User: The target is the bacterial small ribosomal subunit protein bS20: MANIKSQIKRNRQNEKRRLRNRTVRGTARTAVNNARKVVETGKPESKEAVMKAISMLDKAAEKGVIHKNNAARRKSRLMKHLAALTGKSE

The starting antibody Fv is: VH: DVQLVESGGGLVQPGGSRKLSCAASGFTIRSYYMHWVRQAPEKGLEWVAYISPGEDLDYYADTVKGRFTISRDNPKNTLFLQMTSLRSEDTAMYYCARGLTKGRSSRLRMGVWGAGTTVTVSS VL: DIQLTQSPASLAVSLGQRVTISCRASESLDENSPDRLQWYQQKPGQPPKLLIYAASKLASGVPARFSGSGSGTDFSLNIHPVEEDDIAMYFCQQGTQVPPTFGGGTKLEIK

Backbone model:
Amino acid sequence: MANIKSQIKRNRQNEKRRLRNRTVRGTARTAVNNARKVVETGKPESKEAVMKAISMLDKAAEKGVIHKNNAARRKSRLMKHLAALTGKSE
Amino acid sequence: DVQLVESGGGLVQPGGSRKLSCAASGFTIRSYYMHWVRQAPEKGLEWVAYISPGEDLDYYADTVKGRFTISRDNPKNTLFLQMTSLRSEDTAMYYCARGLTKGRSSRLRMGVWGAGTTVTVSS
Amino acid sequence: DIQLTQSPASLAVSLGQRVTISCRASESLDENSPDRLQWYQQKPGQPPKLLIYAASKLASGVPARFSGSGSGTDFSLNIHPVEEDDIAMYFCQQGTQVPPTFGGGTKLEIK
């Protein structure tokens, strides 16, 4: 009986963690996809969209939901895309 | 020897559909921004759509959004424009155009143009 | 969307003269945008041909008698000296933002 109760509790906590990780990964993916689309327009909103996506990638990497090397590569690609399409006005 | 050759134009009734093709030679279509630009008889130029290299992001003029679809077949080195719900206002010469250089920094400079294919929407 | 207004709509000049065609944008074109403003030539019965890109750079094979200048909202195409081969429509096109937009065109004729 004690082993069964411990297994049930462990299974509930594992499922809760899996759902949370899926949401965090999905939020980062959505922000990255939006940033890619907005950057193509060349409009001022591009910087804000890219910074939001970078923030979501950083959060996902901090939580261990995606690998930090993956997050770094995606951020680098977004920044290069932004620079190529909107110039480097600073 | 860089060349773009459009085909598939012709006469079509309002509400009809037409698919235009643009055969590319002398370069790899996948590596460039590809555009459709149209010109009504004795009128100016109107950009219709583009498709990006690599990631296949596509954009449309508001006048055609929801009715036209740009696509490409990279193995066949061919660009397409699927047109539906055609209107008389869509009557034009349709040009296929390529970005001047590879990559993302020169996407809206149309450096290579085909000779065009005419679409006439008439009842 | 960025609107482009060309002037004049048409003009006729003598061979050897200087022509200036104006293009005004409804909002400033970002000077750091790699595309900014293009000029195209379209001869009768032909597709457009790129003449000038990034406001001032000559496309390959374009004669030096063509030049482009301008910044902000005001851009110009200059042709000097005008030759008979220059009979065409001329269009400006902004590439700063999607959708790219064209000016209404300028018809150049020889007197």

How does it sit on the target?

Reply: All structures and binding outcomes here are computed; none is measured. Numbering runs sequentially along each chain.

Heavy-chain Y33, Y50 and R107 hydrogen-bond to target E40, with heavy-chain L57 and Y59 packed alongside, while heavy-chain E55 forms a salt bridge with target R36. Light-chain V98, Q97 and N32 rest against target T41, K43 and G87, respectively.

User: What happens in the first trial, heavy-chain Y59F with light-chain N32E?

Reply: Predicted binding is essentially unchanged, so the starting design stays. Lacking a hydroxyl, heavy-chain F59 loses the hydrogen bond to the target K37 backbone. Light-chain E32 trades contact with target G87 for a salt bridge to K88.

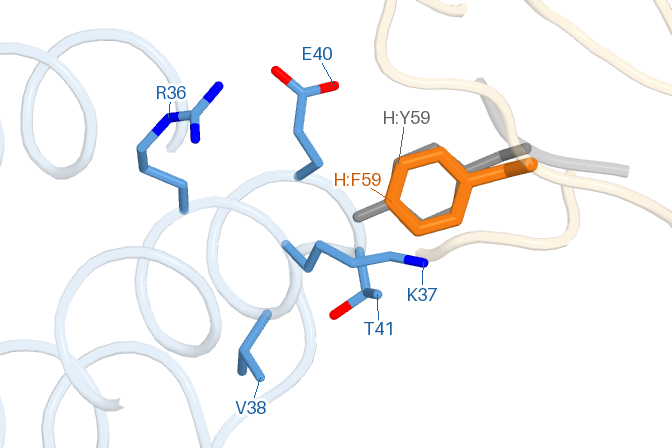
Heavy-chain Y59F near target K37, E40 and T41, with the old side chain gray, the new one orange and target residues blue. Each close-up shows one of several predicted models, with close polar atoms joined by dashes; the text goes by what most predictions agree on, which may be fewer bonds.

User: What about heavy-chain R107Y with light-chain V98N?

Reply: Predicted affinity decreases, and both are dropped. The original residues hydrogen-bond to the target backbone at E40 and T41, respectively. The variant cannot be placed reliably, so its contacts are unknown.

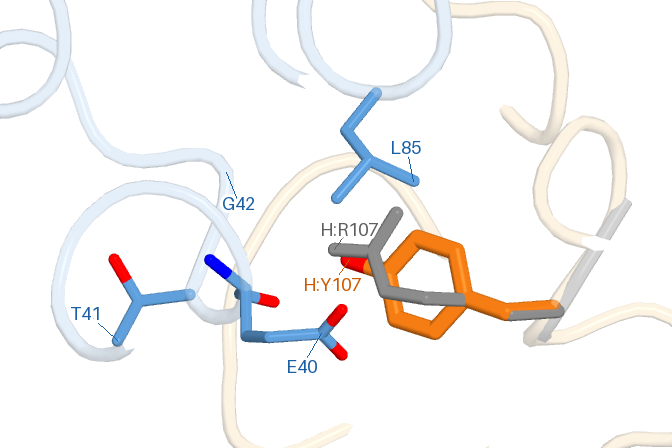
Heavy-chain R107Y, laid onto the earlier design's pose, near target E40, T41 and L85.

User: And heavy-chain Y50F with light-chain D35W?

Reply: Predicted binding is greatly improved, making this the best design so far. Heavy-chain F50 gives up a hydrogen bond to target E40. Light-chain W35 lies against target K88, whereas the aspartate has no stable contact. Light-chain R36 also gains hydrogen bonds to the target backbone at A84 and L85. Tryptophan's broad ring may suit lysine's hydrocarbon stem, but neither replacement is tested alone.

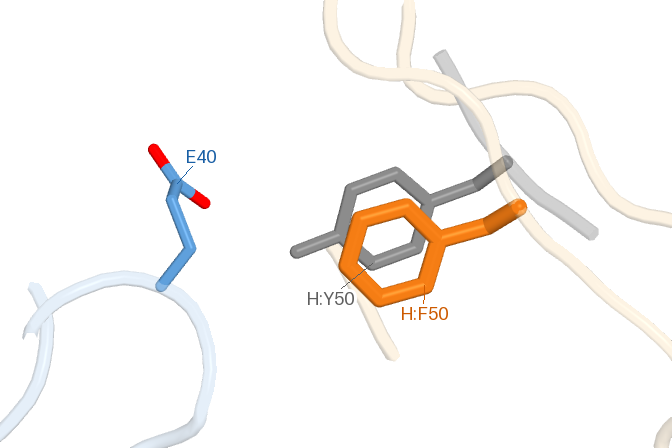
Heavy-chain Y50F beside target E40.

User: What does heavy-chain R104M do?

Reply: Predicted affinity increases, and the replacement is kept. The arginine's salt bridge to target E40 and hydrogen bond to H81 disappear, but methionine still touches target H81 and A84 and adds V39 and L85. A flexible, nonpolar side chain probably suits this largely hydrophobic patch. Heavy-chain R109 also gains a salt bridge to target E90.

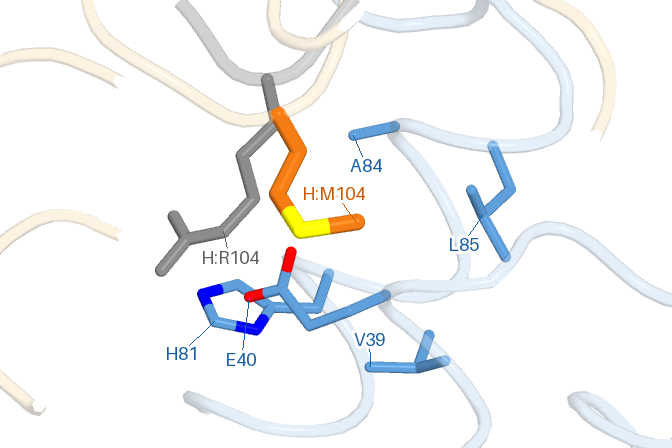
Heavy-chain R104M with target V39, E40, H81, A84 and L85.

User: How does heavy-chain Y33N with L57Y fare?

Reply: It is expected to be a much weaker binder and is discarded. Beforehand, heavy-chain Y33 hydrogen-bonds to target E40, and heavy-chain L57 leans on target R36 and K37. No dependable pose emerges afterward, so losing the ring and adding bulk are only possible causes.

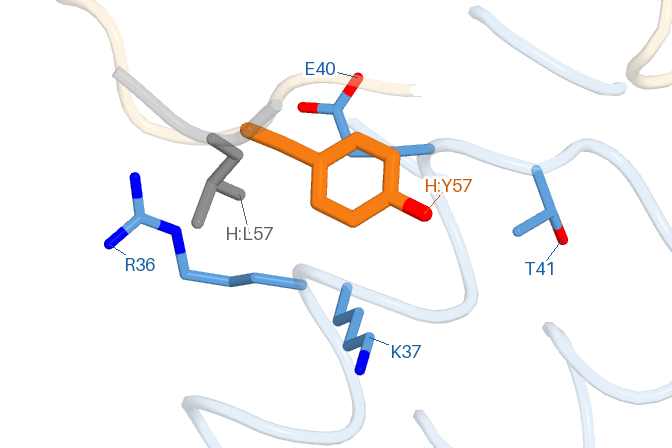
Heavy-chain L57Y near target R36, K37 and E40.

User: And heavy-chain Y33H?

Reply: Predicted binding is improved, and histidine carries forward. Like tyrosine, it both hydrogen-bonds to target E40 and presses against it, so the contacts do not explain the gain.

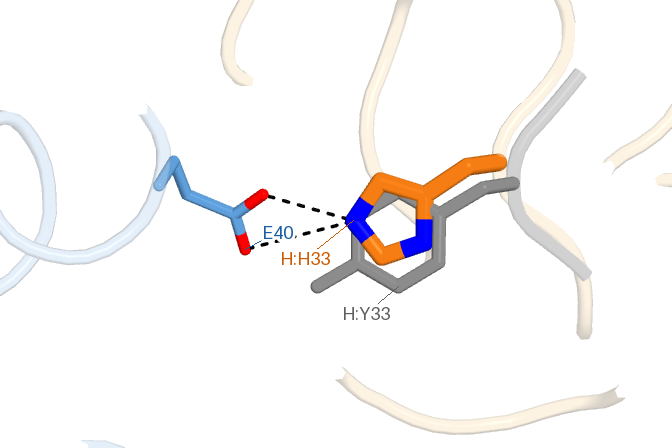
Heavy-chain Y33H beside target E40.

User: What about heavy-chain Y59F alone?

Reply: Predicted affinity holds about steady, so tyrosine stays. Phenylalanine loses the hydrogen bond to the target K37 backbone but lies against target K37, E40 and T41, suggesting that the hydroxyl is dispensable.

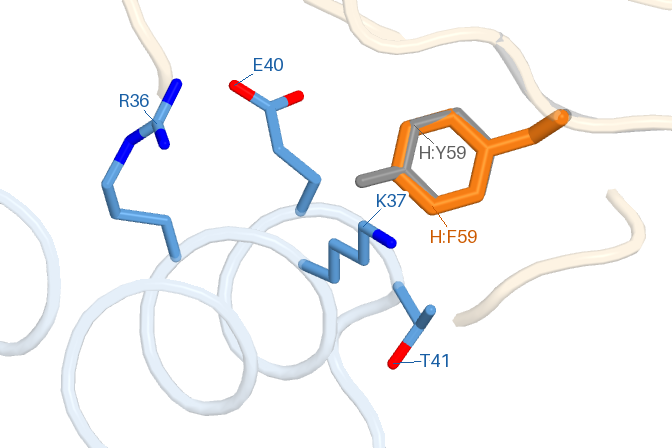
Heavy-chain Y59F with target K37, E40 and T41.

User: What comes of light-chain T96Q?

Reply: Predicted binding is about the same, and the replacement is not kept. Both polar side chains only graze target T41 and G42, so the extra length apparently offers little.

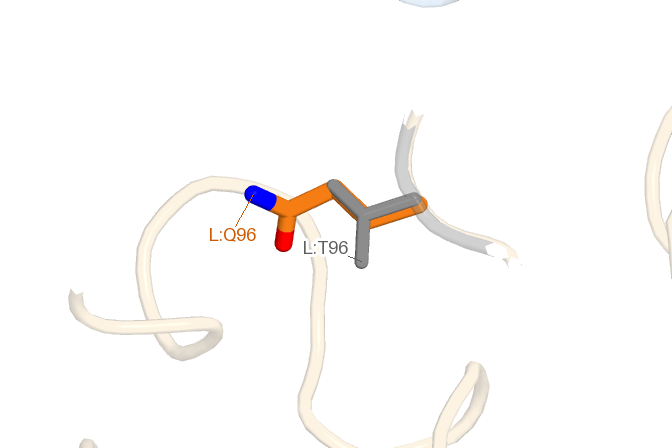
Light-chain T96Q, with no target residue close enough to draw.

User: And light-chain S33D?

Reply: There is little change in predicted affinity, and serine stays. Serine skims target G42, L85 and T86, while aspartate skims target L85, T86 and G87. Neither makes a firm contact in this design.

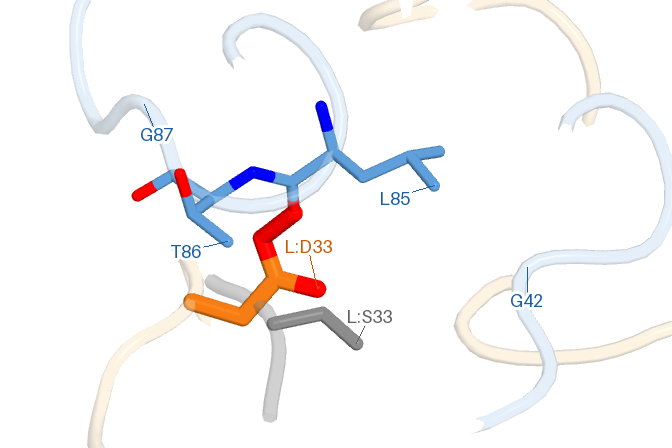
Light-chain S33D near target G42, L85, T86 and G87.

User: How does the trial of light-chain D30E go?

Reply: Predicted binding is effectively unchanged, so the best design so far stands. Neither acidic side chain keeps a steady contact with the target, which may explain the indifference.

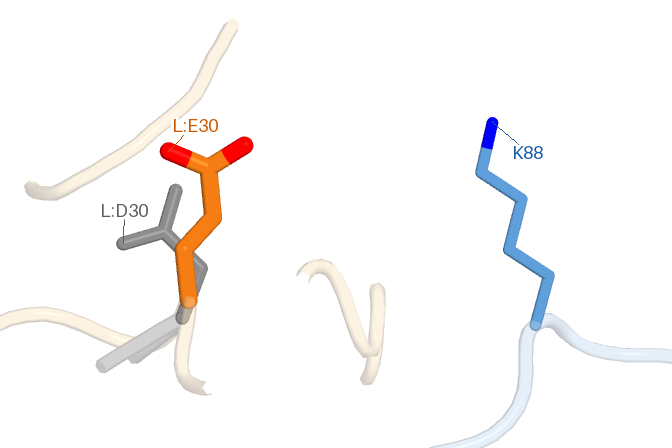
Light-chain D30E near target K88.

User: What about light-chain P34W with Q97E?

Reply: The variant is expected to bind about as well, and neither replacement is kept. Light-chain E97 adds a salt bridge to its existing contact with target K43, while light-chain W34 loses the proline's packing against target T86, G87 and K88. The effects may cancel, or both may be small.

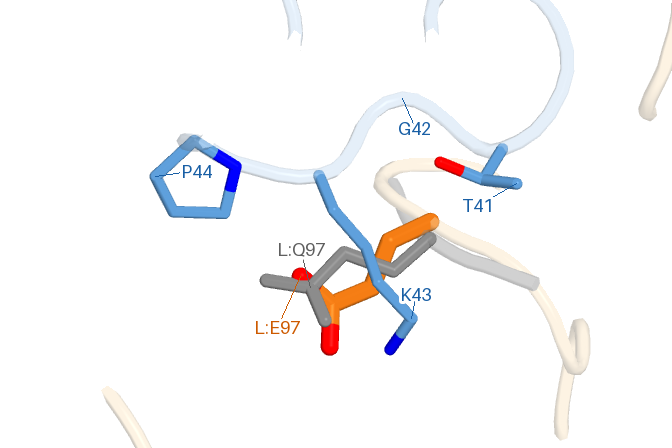
Light-chain Q97E with target T41, G42, K43 and P44.

User: And heavy-chain Y59H with R107L?

Reply: Predicted affinity decreases sharply, and the pair is dropped. Heavy-chain H59 hydrogen-bonds to target E40 instead of the K37 backbone. Heavy-chain L107 touches target E40 but lacks arginine's salt bridge and backbone hydrogen bond there. That loss is a plausible cause, though this trial cannot separate the replacements.

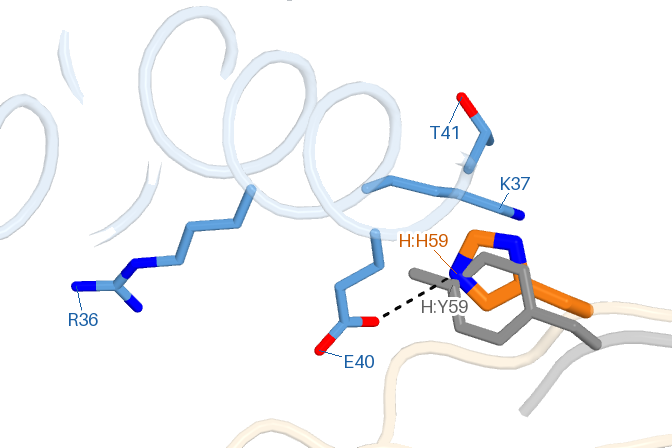
Heavy-chain Y59H near target K37, E40 and T41.

User: What happens with heavy-chain H33S and R107N?

Reply: Predicted binding is reduced, so neither carries forward. Both positions lose their bonds to target E40: serine finds no lasting partner, and asparagine only brushes target E90. Heavy-chain M104 also loses contact with target V39 and E40. The shorter side chains probably lack the reach.

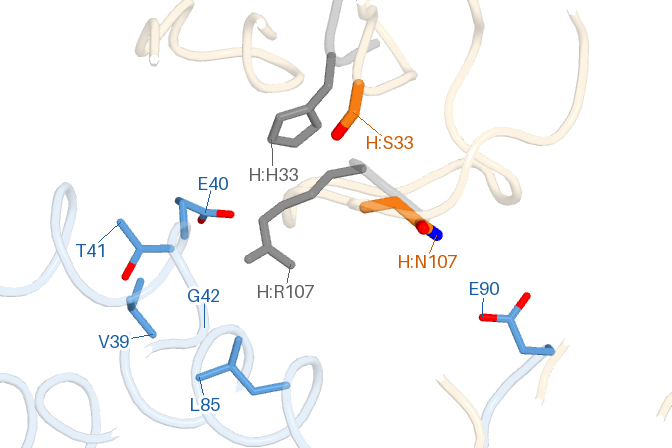
Heavy-chain R107N and H33S with target V39, E40 and E90.

User: How about heavy-chain L57I with light-chain N32F?

Reply: This is expected to be a stronger binder and becomes the best design so far. Where asparagine hardly meets the target, light-chain F32 nestles against target G42, K43, P44, S46, L82, L85 and T86. Heavy-chain I57 retains contact with target R36 and K37 and adds E40, and light-chain S33 gains a hydrogen bond to the target L85 backbone. Covering a partly hydrophobic surface with a ring plausibly helps, but the credit belongs to the pair.

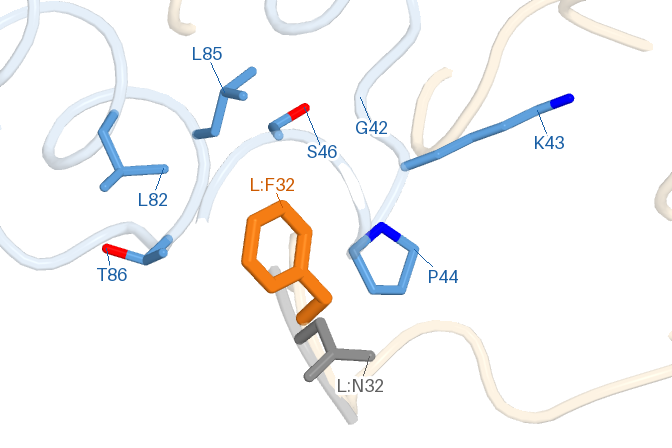
Light-chain N32F with target P44, L82, L85 and T86.

User: What does light-chain S33D do in this design?

Reply: Predicted affinity decreases, so serine stays. Aspartate loses the hydrogen bond to the target L85 backbone and scarcely reaches target G87. The same replacement is neutral in the earlier design, probably because serine has no such bond to lose there.

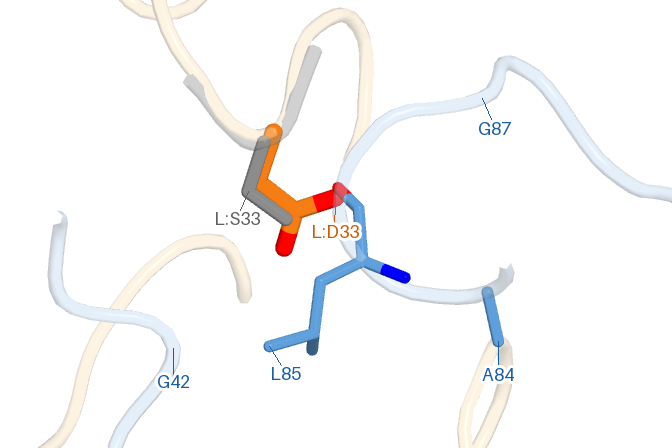
Light-chain S33D near target A84, L85 and G87.

User: And heavy-chain R107L alone?

Reply: Predicted binding is greatly reduced, and arginine stays. Leucine still rests on target E40 but supplies neither the salt bridge nor the backbone hydrogen bond, and heavy-chain H33 and M104 lose some packing. This replacement suffices for a large loss, suggesting that nonpolar contact cannot stand in for arginine's charge and hydrogen bonding.

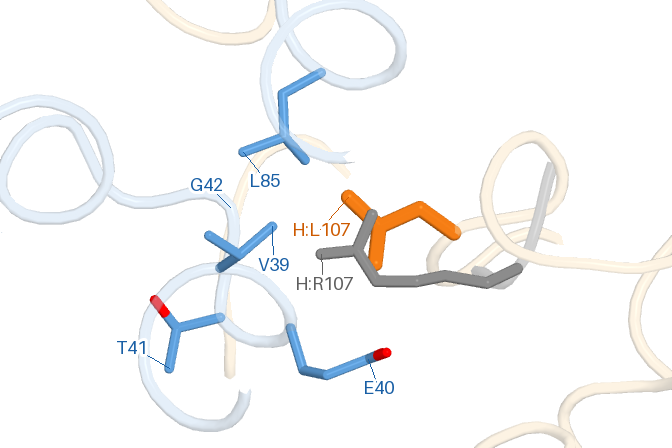
Heavy-chain R107L with target V39, E40 and T41.

User: Which design is best overall?

Reply: It carries heavy-chain Y33H, Y50F, L57I and R104M with light-chain N32F and D35W. Its interface is confidently modelled, and it is expected to be a much stronger binder than the starting design.

Its sequence is: VH: DVQLVESGGGLVQPGGSRKLSCAASGFTIRSYHMHWVRQAPEKGLEWVAFISPGEDIDYYADTVKGRFTISRDNPKNTLFLQMTSLRSEDTAMYYCARGLTKGMSSRLRMGVWGAGTTVTVSS VL: DIQLTQSPASLAVSLGQRVTISCRASESLDEFSPWRLQWYQQKPGQPPKLLIYAASKLASGVPARFSGSGSGTDFSLNIHPVEEDDIAMYFCQQGTQVPPTFGGGTKLEIK

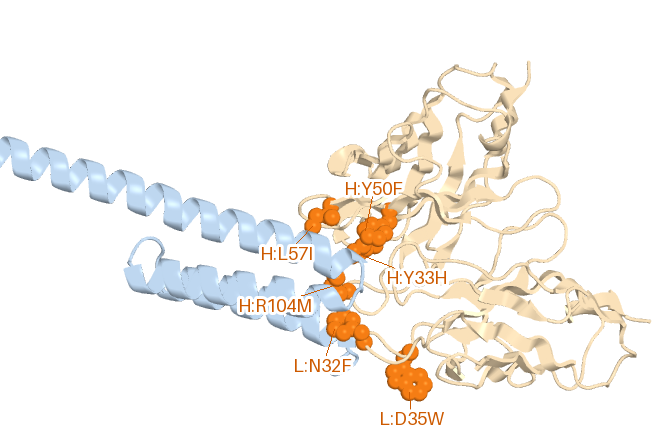
The whole final complex, with the target pale blue, the binder pale orange and side chains that differ from the start as orange spheres.

User: What does this target want from a binder?

Reply: The predictions favor polar partners for target E40: arginine at heavy-chain 107 and a hydrogen-bonding ring at heavy-chain 33, preferably histidine. Nearby, they favor nonpolar methionine at heavy-chain 104, against target V39 and H81, and accept either tyrosine or phenylalanine at heavy-chain 59.

The favored designs also have aromatic residues at light-chain 32 and 35, the former covering the surface around target P44, L82 and L85, though each arrives with a partner replacement. Light-chain S33, R36 and V98 hold the target backbone through hydrogen bonds.

The predictions argue against replacing heavy-chain R107, shortening the side chains at heavy-chain 33 and 107 together, or putting aspartate at light-chain 33 once its serine bonds to the target.